Target, a PemK/MazF family toxin of a type II toxin-antitoxin system from the Terrabacteria group (possibly a single domain of it): MSQLLRGRIYRALPAGFDVDHYFVVVSNNARNRALPSVLAVRLTTRPKPVLSSIVEIPPDEVLSGRAVCDDVYELWDDEVRQDVGALSPATIRAIGEGLQAALGL

Starting binder, a nanobody of 118 residues: QVQLVESGGGLVQPGGSLRLSCVDSRSISSSNIKNWYRQAPGKERELVAALYNNGSTFYADSVKGRFTISRDNAKNTVYLQMRDLKPEDTAVYYCNLDELSDNREDPWGQGTQVTVSS

In silico complex, binder last:
């Protein structure tokens, strides 16, 4: 089952991508330990529209930019190249709010 | 288009030290991640060290405690200080600045050769 943890950023190359990208795991850890893959959202510095589902990552985090909660990805342990580090609890909570906005919850 | 220029490699005895430099005409302060990679003959390129946006660092297990990544913003330069070098550290070393773009990674430079032998 997956060893990847919620709130951590991973550098990875999942199916459908042609270069490594950075993803934050958003699925809960009990689910992550019970299943072979996790759910993650991609981080980017590309300009994006102002939406509650696109969450700004503050400059004091390990990486800055935006989490695009509109695009949820499945991530497998063998797709991961590096464990980059954890986002702060406040930023993880903001991403959770972005997911609620994206999914209408 | 700007170019990354690595320098500081050379031939060194086991236990020796080298400091690699990476100069980029782009502003290094605008990149999220400053990386050093290495590639030995017949092997895949591997991440050796990274300096992240918030000043935190990553080191591959094989170099922890021996290598130090740093930067000098005034000189637009990233450094890799290598100490206690071992024959296994023999490789071409490359620097890379990662912008978290949706596009391909930036082009690789020529690299700088580090050879560790008796």

The site spans the target's strands, including Arg11, Tyr22, Arg42 to Thr44 and Gln82 to Val84, and its loops, including Val19, Thr45, Arg46 and Pro59 to Ser64. Numbering runs sequentially along each chain, without an antibody scheme. All structures and outcomes here are computed, so every statement about binding is a prediction from a modelled interface.

At the start, the binder's CDR1 reaches target Tyr22, Leu63 and Ser64, while CDR2 lies along the target's Pro59 to Val62 loop and against Gln82 and Val84. CDR3 meets target Val19, Tyr22 and Thr45, and its Asp102 forms salt bridges with target Arg42 and Arg46. In the binder's framework, Tyr37 hydrogen bonds to target Arg11 and Leu47 rests on target Gln82.

Each variant is built on and compared with the template, the best design so far. Replacements are always in the binder.

## Variant 1: CDR2 aromatics

Tyr52Pro and Phe58Leu replace two rings. Tyr52 lies against target Val62 and Val84 and hydrogen bonds to target Gln82, which Phe58 also touches. The modelled interface deteriorates, and the template stays. No reliable pose emerges. Proline probably cannot cover the valines as tyrosine does, though Leu58 may contribute.

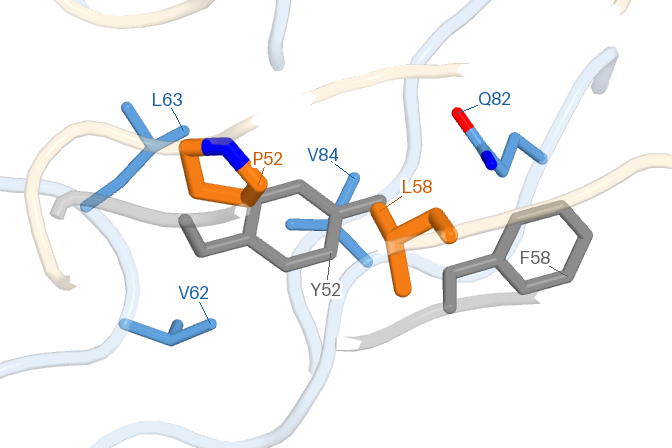
Tyr52Pro and Phe58Leu by target Val62, Gln82 and Val84, with old side chains in gray, new ones in orange and target residues in blue. The close-ups each come from a single predicted structure, whose polar contacts are dashed; some don't hold up in repeat predictions, and the text doesn't count them.

## Variant 2: positions 59 and 103

Tyr59Arg in CDR2 and Asn103Val in CDR3 replace residues with no consistent target contact. The modelled interface improves, and both enter the template. Neither new side chain holds a steady contact, but binder Asn53 gains a hydrogen bond to the backbone of target Glu61, and binder Leu100 settles against target Thr44. The effect seems indirect and cannot be assigned to either replacement.

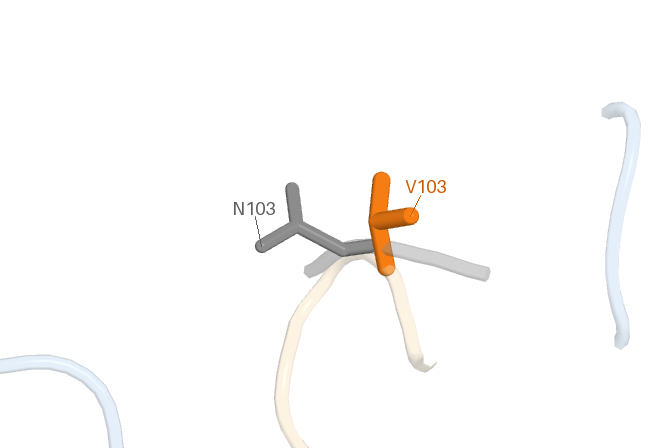
Asn103Val, with no target residue near enough to draw.

## Variant 3: positions 53 and 58

Asn53Lys is paired with Phe58Ser. Asn53 hydrogen bonds to the target backbone at Pro59, Glu61 and Val62, while Phe58 leans on target Gln82. Together they improve the modelled interface and are carried forward.

Lys53 keeps only the backbone-to-backbone bond with target Val62 and lies against target Ser64. Ser58 still touches target Gln82 and adds a hydrogen bond to the backbone of target Asp83. Elsewhere, binder Leu47 gains packing on target Arg11, while Tyr52 loses its bond to target Gln82 and Leu100 its packing on target Thr44. A small hydroxyl side chain may suit the polar strand edge better than a ring, but the credit belongs to the pair.

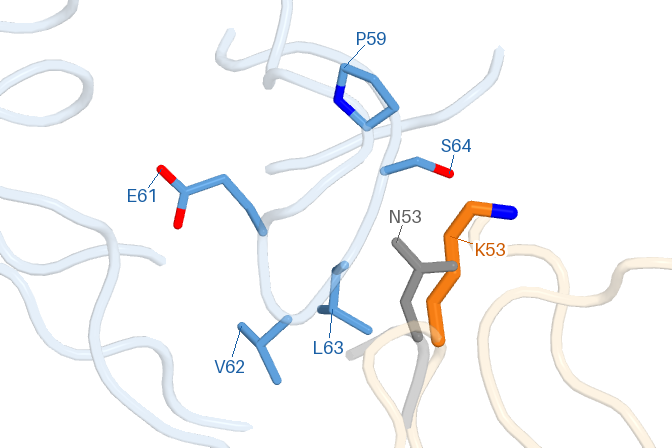
Asn53Lys beside target Pro59, Glu61, Val62 and Ser64.

## Variant 4: positions 103 and 104

Val103Met and Arg104Gln alter CDR3 residues that only graze target Arg46 and Val19, respectively. The modelled interface is essentially unchanged, so the template is kept. Neither new residue makes a lasting contact, suggesting that this stretch contributes little directly.

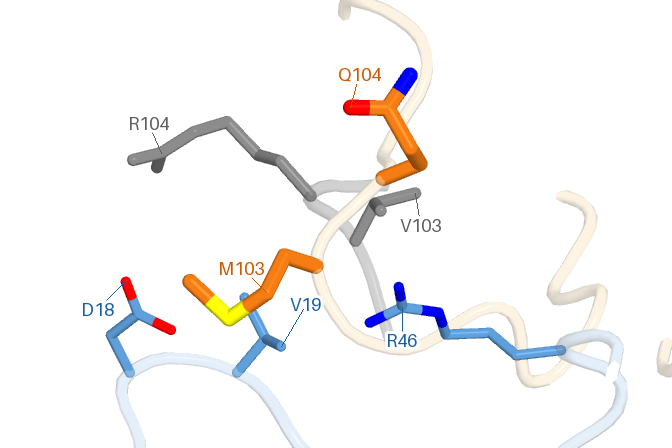
Val103Met and Arg104Gln near target Asp18, Val19 and Arg46.

## Variant 5: positions 33 and 53

Ile33Trp enlarges a CDR1 residue nestled against target Tyr22 and Leu63. Lys53Ile replaces the residue that bonds to the backbone of target Val62 and touches target Ser64. The modelled interface deteriorates sharply, and both are dropped. The binder has no dependable placement. Tryptophan may be too bulky for the hydrophobic patch, although Ile53 could also be responsible.

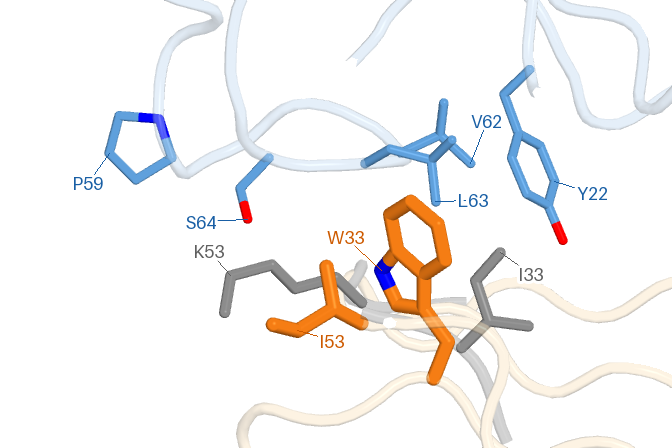
Ile33Trp and Lys53Ile, laid onto the template's pose, by target Tyr22, Val62, Leu63 and Ser64.

## Variant 6: positions 100 and 104

Leu100Arg comes with Arg104Gly. Leu100 packs against target Tyr22, and its backbone bonds to target Thr44 and Thr45; Arg104 just brushes target Val19. A large deterioration of the modelled interface follows, leaving the template in place. The pose is uncertain. Arginine plausibly brings an unwelcome charge to a hydrophobic contact, and glycine may loosen CDR3.

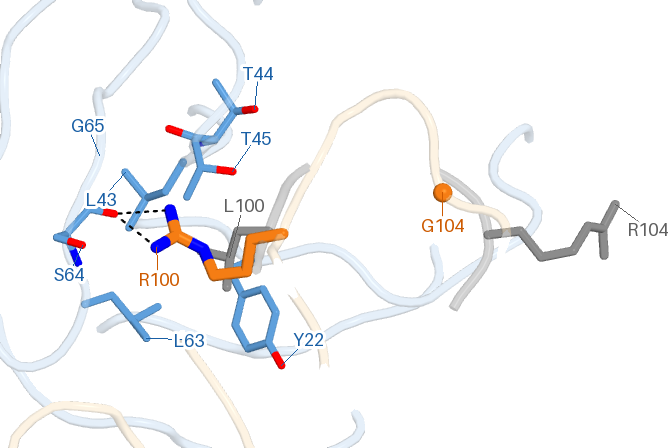
Leu100Arg and Arg104Gly, with target Tyr22, Thr44, Thr45 and Leu63.

## Variant 7: positions 56 and 59

Ser56Ile and Arg59Gly change CDR2 residues in marginal contact with target Val62 and Gln82, respectively. The modelled interface deteriorates greatly, with no credible pose, and neither is kept. Such faint contacts do not explain the loss; a change in CDR2's shape is one possibility.

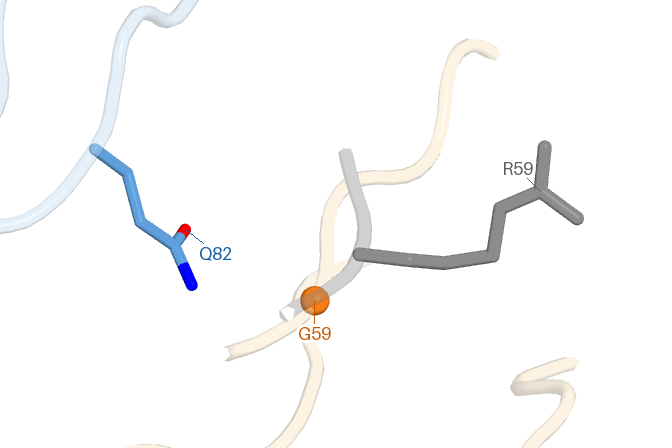
Arg59Gly near target Gln82.

## Variant 8: positions 52 and 100

Tyr52Phe removes the hydroxyl from a ring lying on target Val62, Leu63 and Val84. Leu100Val shortens the side chain against target Tyr22. This pair is discarded, as the modelled interface deteriorates severely. No convincing pose remains. The hydroxyl may matter even without a steady bond to the target, but this variant alone cannot separate the replacements.

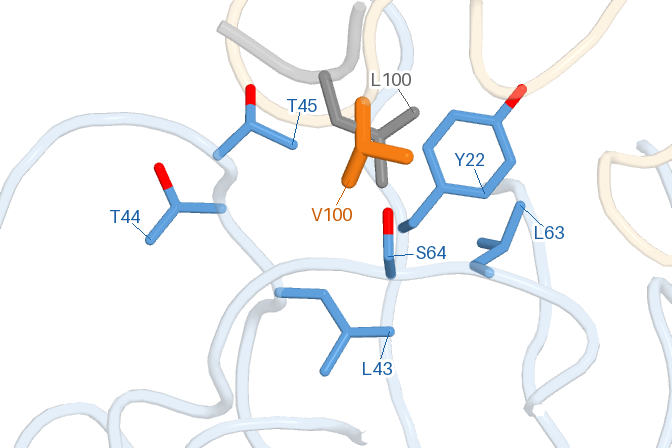
Leu100Val among target Tyr22, Thr44, Thr45 and Leu63.

## Variant 9: positions 35 and 54

Asn35Tyr and Asn54Tyr introduce two rings. In the template, Asn35 of CDR1 hydrogen bonds to target Arg11, and Asn54 of CDR2 sits against target Glu61 and Val62. The modelled interface deteriorates markedly, so both asparagines stay. The complex has no trustworthy arrangement, perhaps because one or both sites lack room for tyrosine.

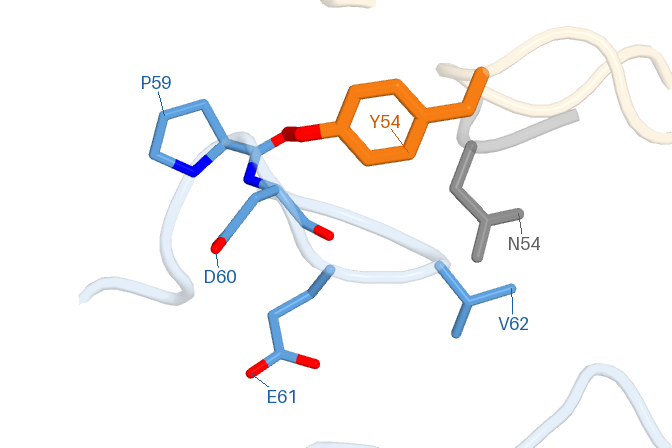
Asn54Tyr beside the target loop from Pro59 to Val62.

## Variant 10: positions 98 and 100

Asp98Thr and Leu100Ile both affect contacts with target Tyr22, which hydrogen bonds to Asp98 and packs against Leu100. The result is a steep deterioration of the modelled interface, and the template stands. No firm pose is found. Shorter, uncharged threonine may fail to replace the carboxylate as a partner for the tyrosine hydroxyl; isoleucine's share is unknown.

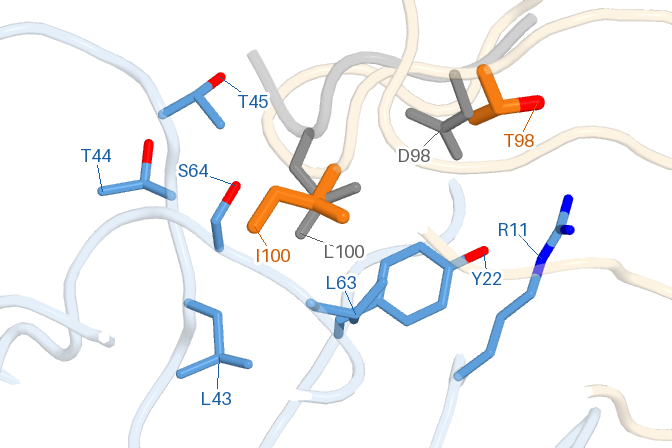
Asp98Thr and Leu100Ile around target Arg11, Tyr22 and Thr45.

## Variant 11: positions 32 and 53

Asn32His and Lys53Gln replace two neighbours of target Ser64. Asn32, in CDR1, hydrogen bonds to its backbone and side chain, while Lys53 packs against it and pairs with the backbone of target Val62. The modelled interface deteriorates heavily, and neither is retained.

His32 makes no steady contact. Gln53 touches and bonds to target Ser64 and bonds to the backbone of target Pro59, but the Val62 pairing is gone. Binder Leu100 regains packing on target Thr44. The new contacts apparently cannot make up for the lost hydrogen bonds.

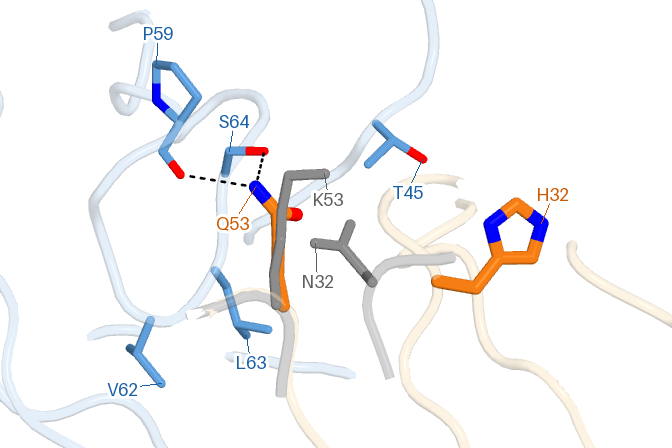
Asn32His and Lys53Gln by target Pro59, Val62 and Ser64.

## Variant 12: positions 33 and 101

Ile33Leu reshapes the side chain on target Tyr22 and Leu63, and Ser101Asn enlarges a CDR3 residue that skims target Thr45 and Arg46. Both are set aside after the modelled interface deteriorates strongly. The pose is unresolved. The patch may prefer isoleucine's branching, or asparagine may crowd the target loop.

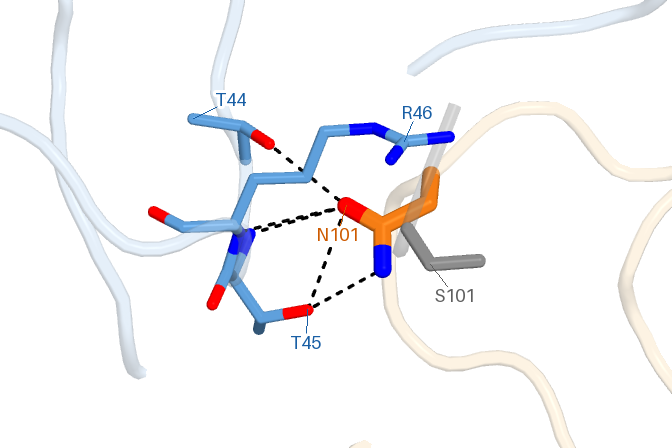
Ser101Asn next to target Thr44, Thr45 and Arg46.

## Variant 13: positions 50 and 54

Ala50Thr changes a CDR2 residue without regular target contact, and Asn54Asp changes one resting on target Glu61 and Val62. The modelled interface deteriorates by a wide margin, and the template holds. No reliable pose is predicted. Repulsion between aspartate and target Asp60 and Glu61 is a likely cause, though Thr50 may also disturb the binder.

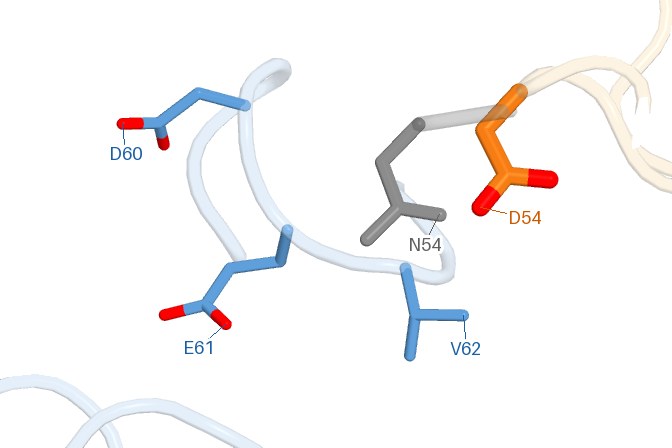
Asn54Asp facing target Asp60, Glu61 and Val62.

## Variant 14: positions 35 and 58

Asn35Ala is combined with Ser58Asn. Asn35 hydrogen bonds to target Arg11; Ser58 touches target Gln82 and bonds to the backbone of target Asp83. Here the modelled interface deteriorates badly, and neither goes forward. The binder's placement is doubtful. Alanine's side chain cannot bond to arginine, and asparagine may not reproduce serine's short bond to the strand.

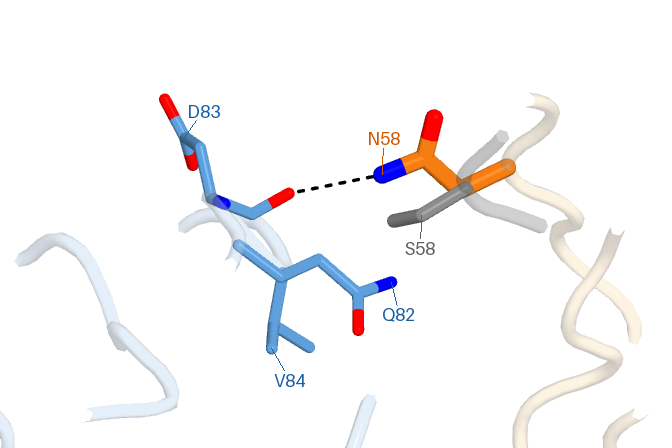
Ser58Asn alongside target Gln82, Asp83 and Val84.

## Variant 15: positions 33 and 98

Ile33Tyr and Asp98Asn both border target Tyr22. Ile33 packs on it and on target Leu63, while Asp98 hydrogen bonds to it. The template is retained, since the modelled interface deteriorates drastically. With no settled pose, the cause can only be inferred: the added ring may crowd the patch, and an amide is generally a weaker hydrogen bond acceptor than a carboxylate.

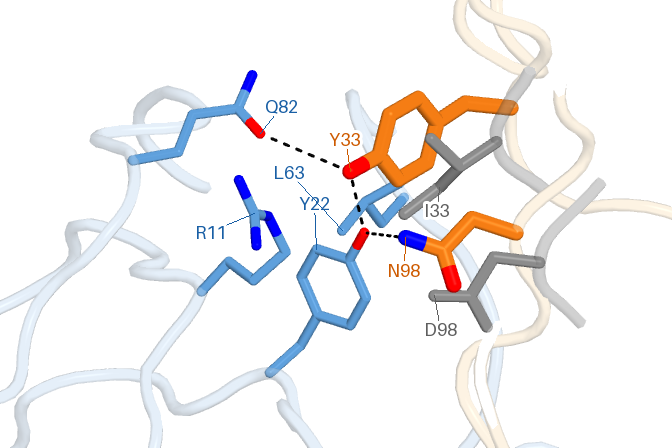
Ile33Tyr and Asp98Asn near target Arg11, Tyr22 and Leu63.

## Variant 16: positions 52 and 104

Tyr52Gly removes the ring covering target Val62, Leu63 and Val84, and Arg104Lys alters a glancing contact with target Val19. The modelled interface deteriorates substantially, and both are left behind. No dependable pose results. Lost hydrophobic packing is the likelier cause, since position 104 tolerates glutamine in variant 4.

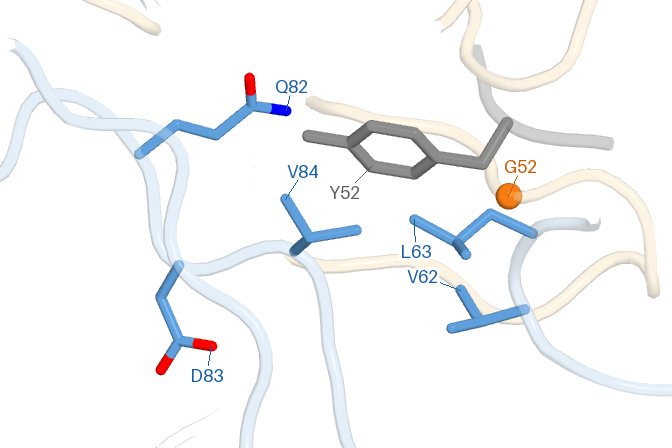
Tyr52Gly opposite target Val62, Leu63 and Val84.

## Variant 17: positions 53 and 58

Lys53Pro and Ser58Asn replace residues that bond to the target backbone at Val62 and Asp83, respectively. A major deterioration of the modelled interface keeps the template as it is. The pose is again unclear. Proline lacks a backbone NH and may disrupt the Val62 pairing, but Asn58, shared with variant 14, is also suspect.

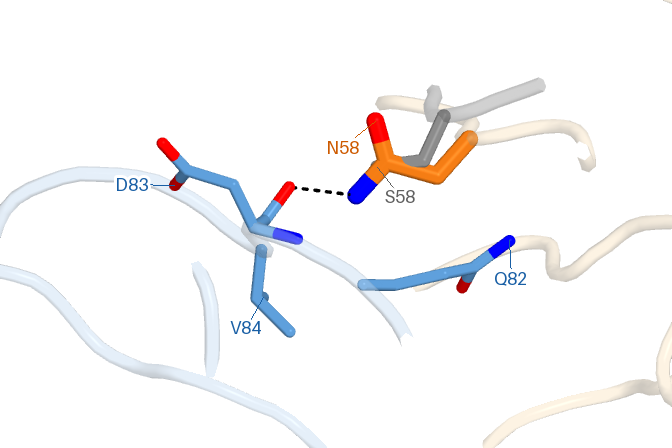
Ser58Asn with target Gln82, Asp83 and Val84.

## Variant 18: positions 34 and 100

Lys34His changes a CDR1 residue with no stable target contact. Leu100Val shortens the residue that packs on target Tyr22 and bonds through its backbone to target Thr44 and Thr45. The modelled interface improves, and this becomes the template.

His34 makes no steady contact either. Val100 keeps the Tyr22 packing and Thr45 bonds, though not the Thr44 bond, and binder Lys53 gains packing on target Leu63. Valine evidently can fit here, which points to Tyr52Phe as the problem in variant 8, unless His34 compensates for the valine. Which replacement brings the gain is unknown.

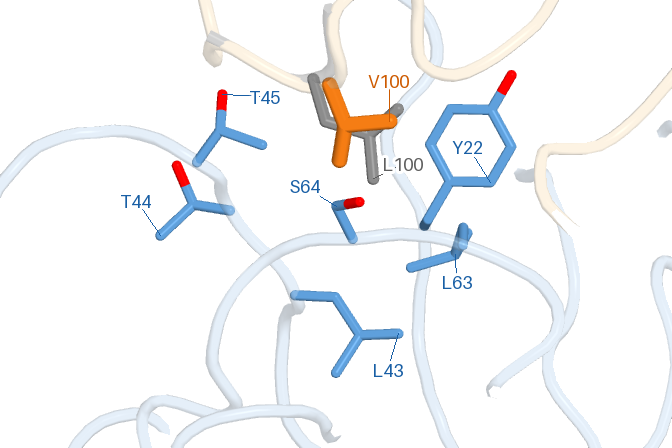
Leu100Val by target Tyr22, Thr44, Thr45 and Leu63.

## Variant 19: positions 30 and 99

Ser30Ile changes a CDR1 residue without lasting target contact, and Glu99Thr a CDR3 residue whose backbone bonds to target Thr45. The modelled interface deteriorates considerably, and neither is adopted. Thr99 keeps the bond, and Ile30 has no steady partner. Packing on target Leu63 passes from binder Lys53 to Ile33, a small shift that does not explain so large a loss.

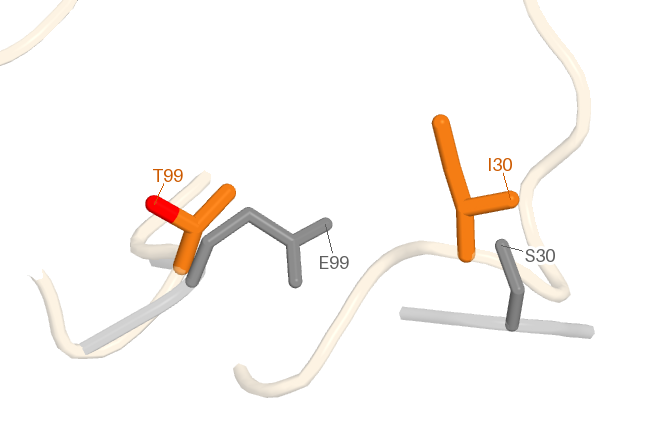
Ser30Ile and Glu99Thr, with no target residue close enough to be shown.

## The resulting design

The best design is variant 18, carrying Lys34His, Asn53Lys, Phe58Ser, Tyr59Arg, Leu100Val and Asn103Val. Its modelled interface improves greatly on the start and is predicted with moderate confidence.

Final sequence: QVQLVESGGGLVQPGGSLRLSCVDSRSISSSNIHNWYRQAPGKERELVAALYKNGSTSRADSVKGRFTISRDNAKNTVYLQMRDLKPEDTAVYYCNLDEVSDVREDPWGQGTQVTVSS

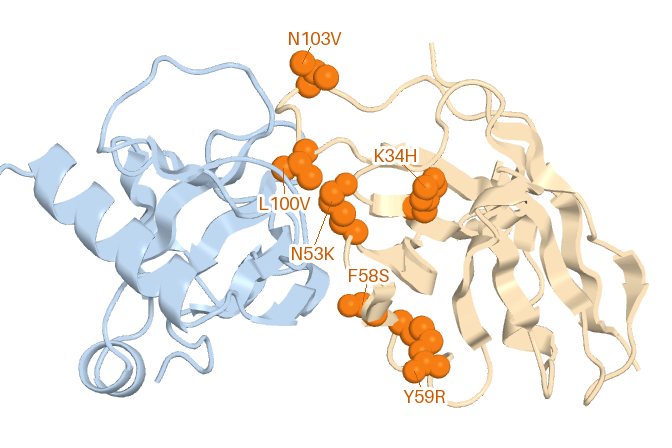
The whole final complex, with the target in pale blue, the binder in pale orange and side chains that differ from the start as orange spheres.

## What the target wants

Because replacements come in pairs, preferences at single positions remain inferences. Around target Tyr22, the predictions favor compact hydrophobic side chains, binder Ile33 and Val100, with Asp98 as a hydrogen bond partner. Target Val62 and Val84 are best covered by binder Tyr52, hydroxyl included.

Polar contacts surround these patches. The favored binder pairs its backbone with target Val62 at Lys53 and with target Thr45 at Val100. It offers small polar side chains: Asn32 to target Ser64, Asn35 to target Arg11, Asn54 to target Glu61, and Ser58 to target Gln82 and the Asp83 backbone. Binder Asp102, never varied, supplies negative charge to target Arg42 and also contacts target His21, Thr44 and Arg46. Framework Tyr37 and Leu47, likewise untested, stay against target Arg11.

The predictions disfavor variants with large rings at binder positions 33, 35 or 54, acid at 54, proline at 53, asparagine at 58 or arginine at 100, and those that give up Asn32, Tyr52 or Asp98. Positions 103 and 104 allow some variation, but a residue with little target contact is not automatically safe to replace.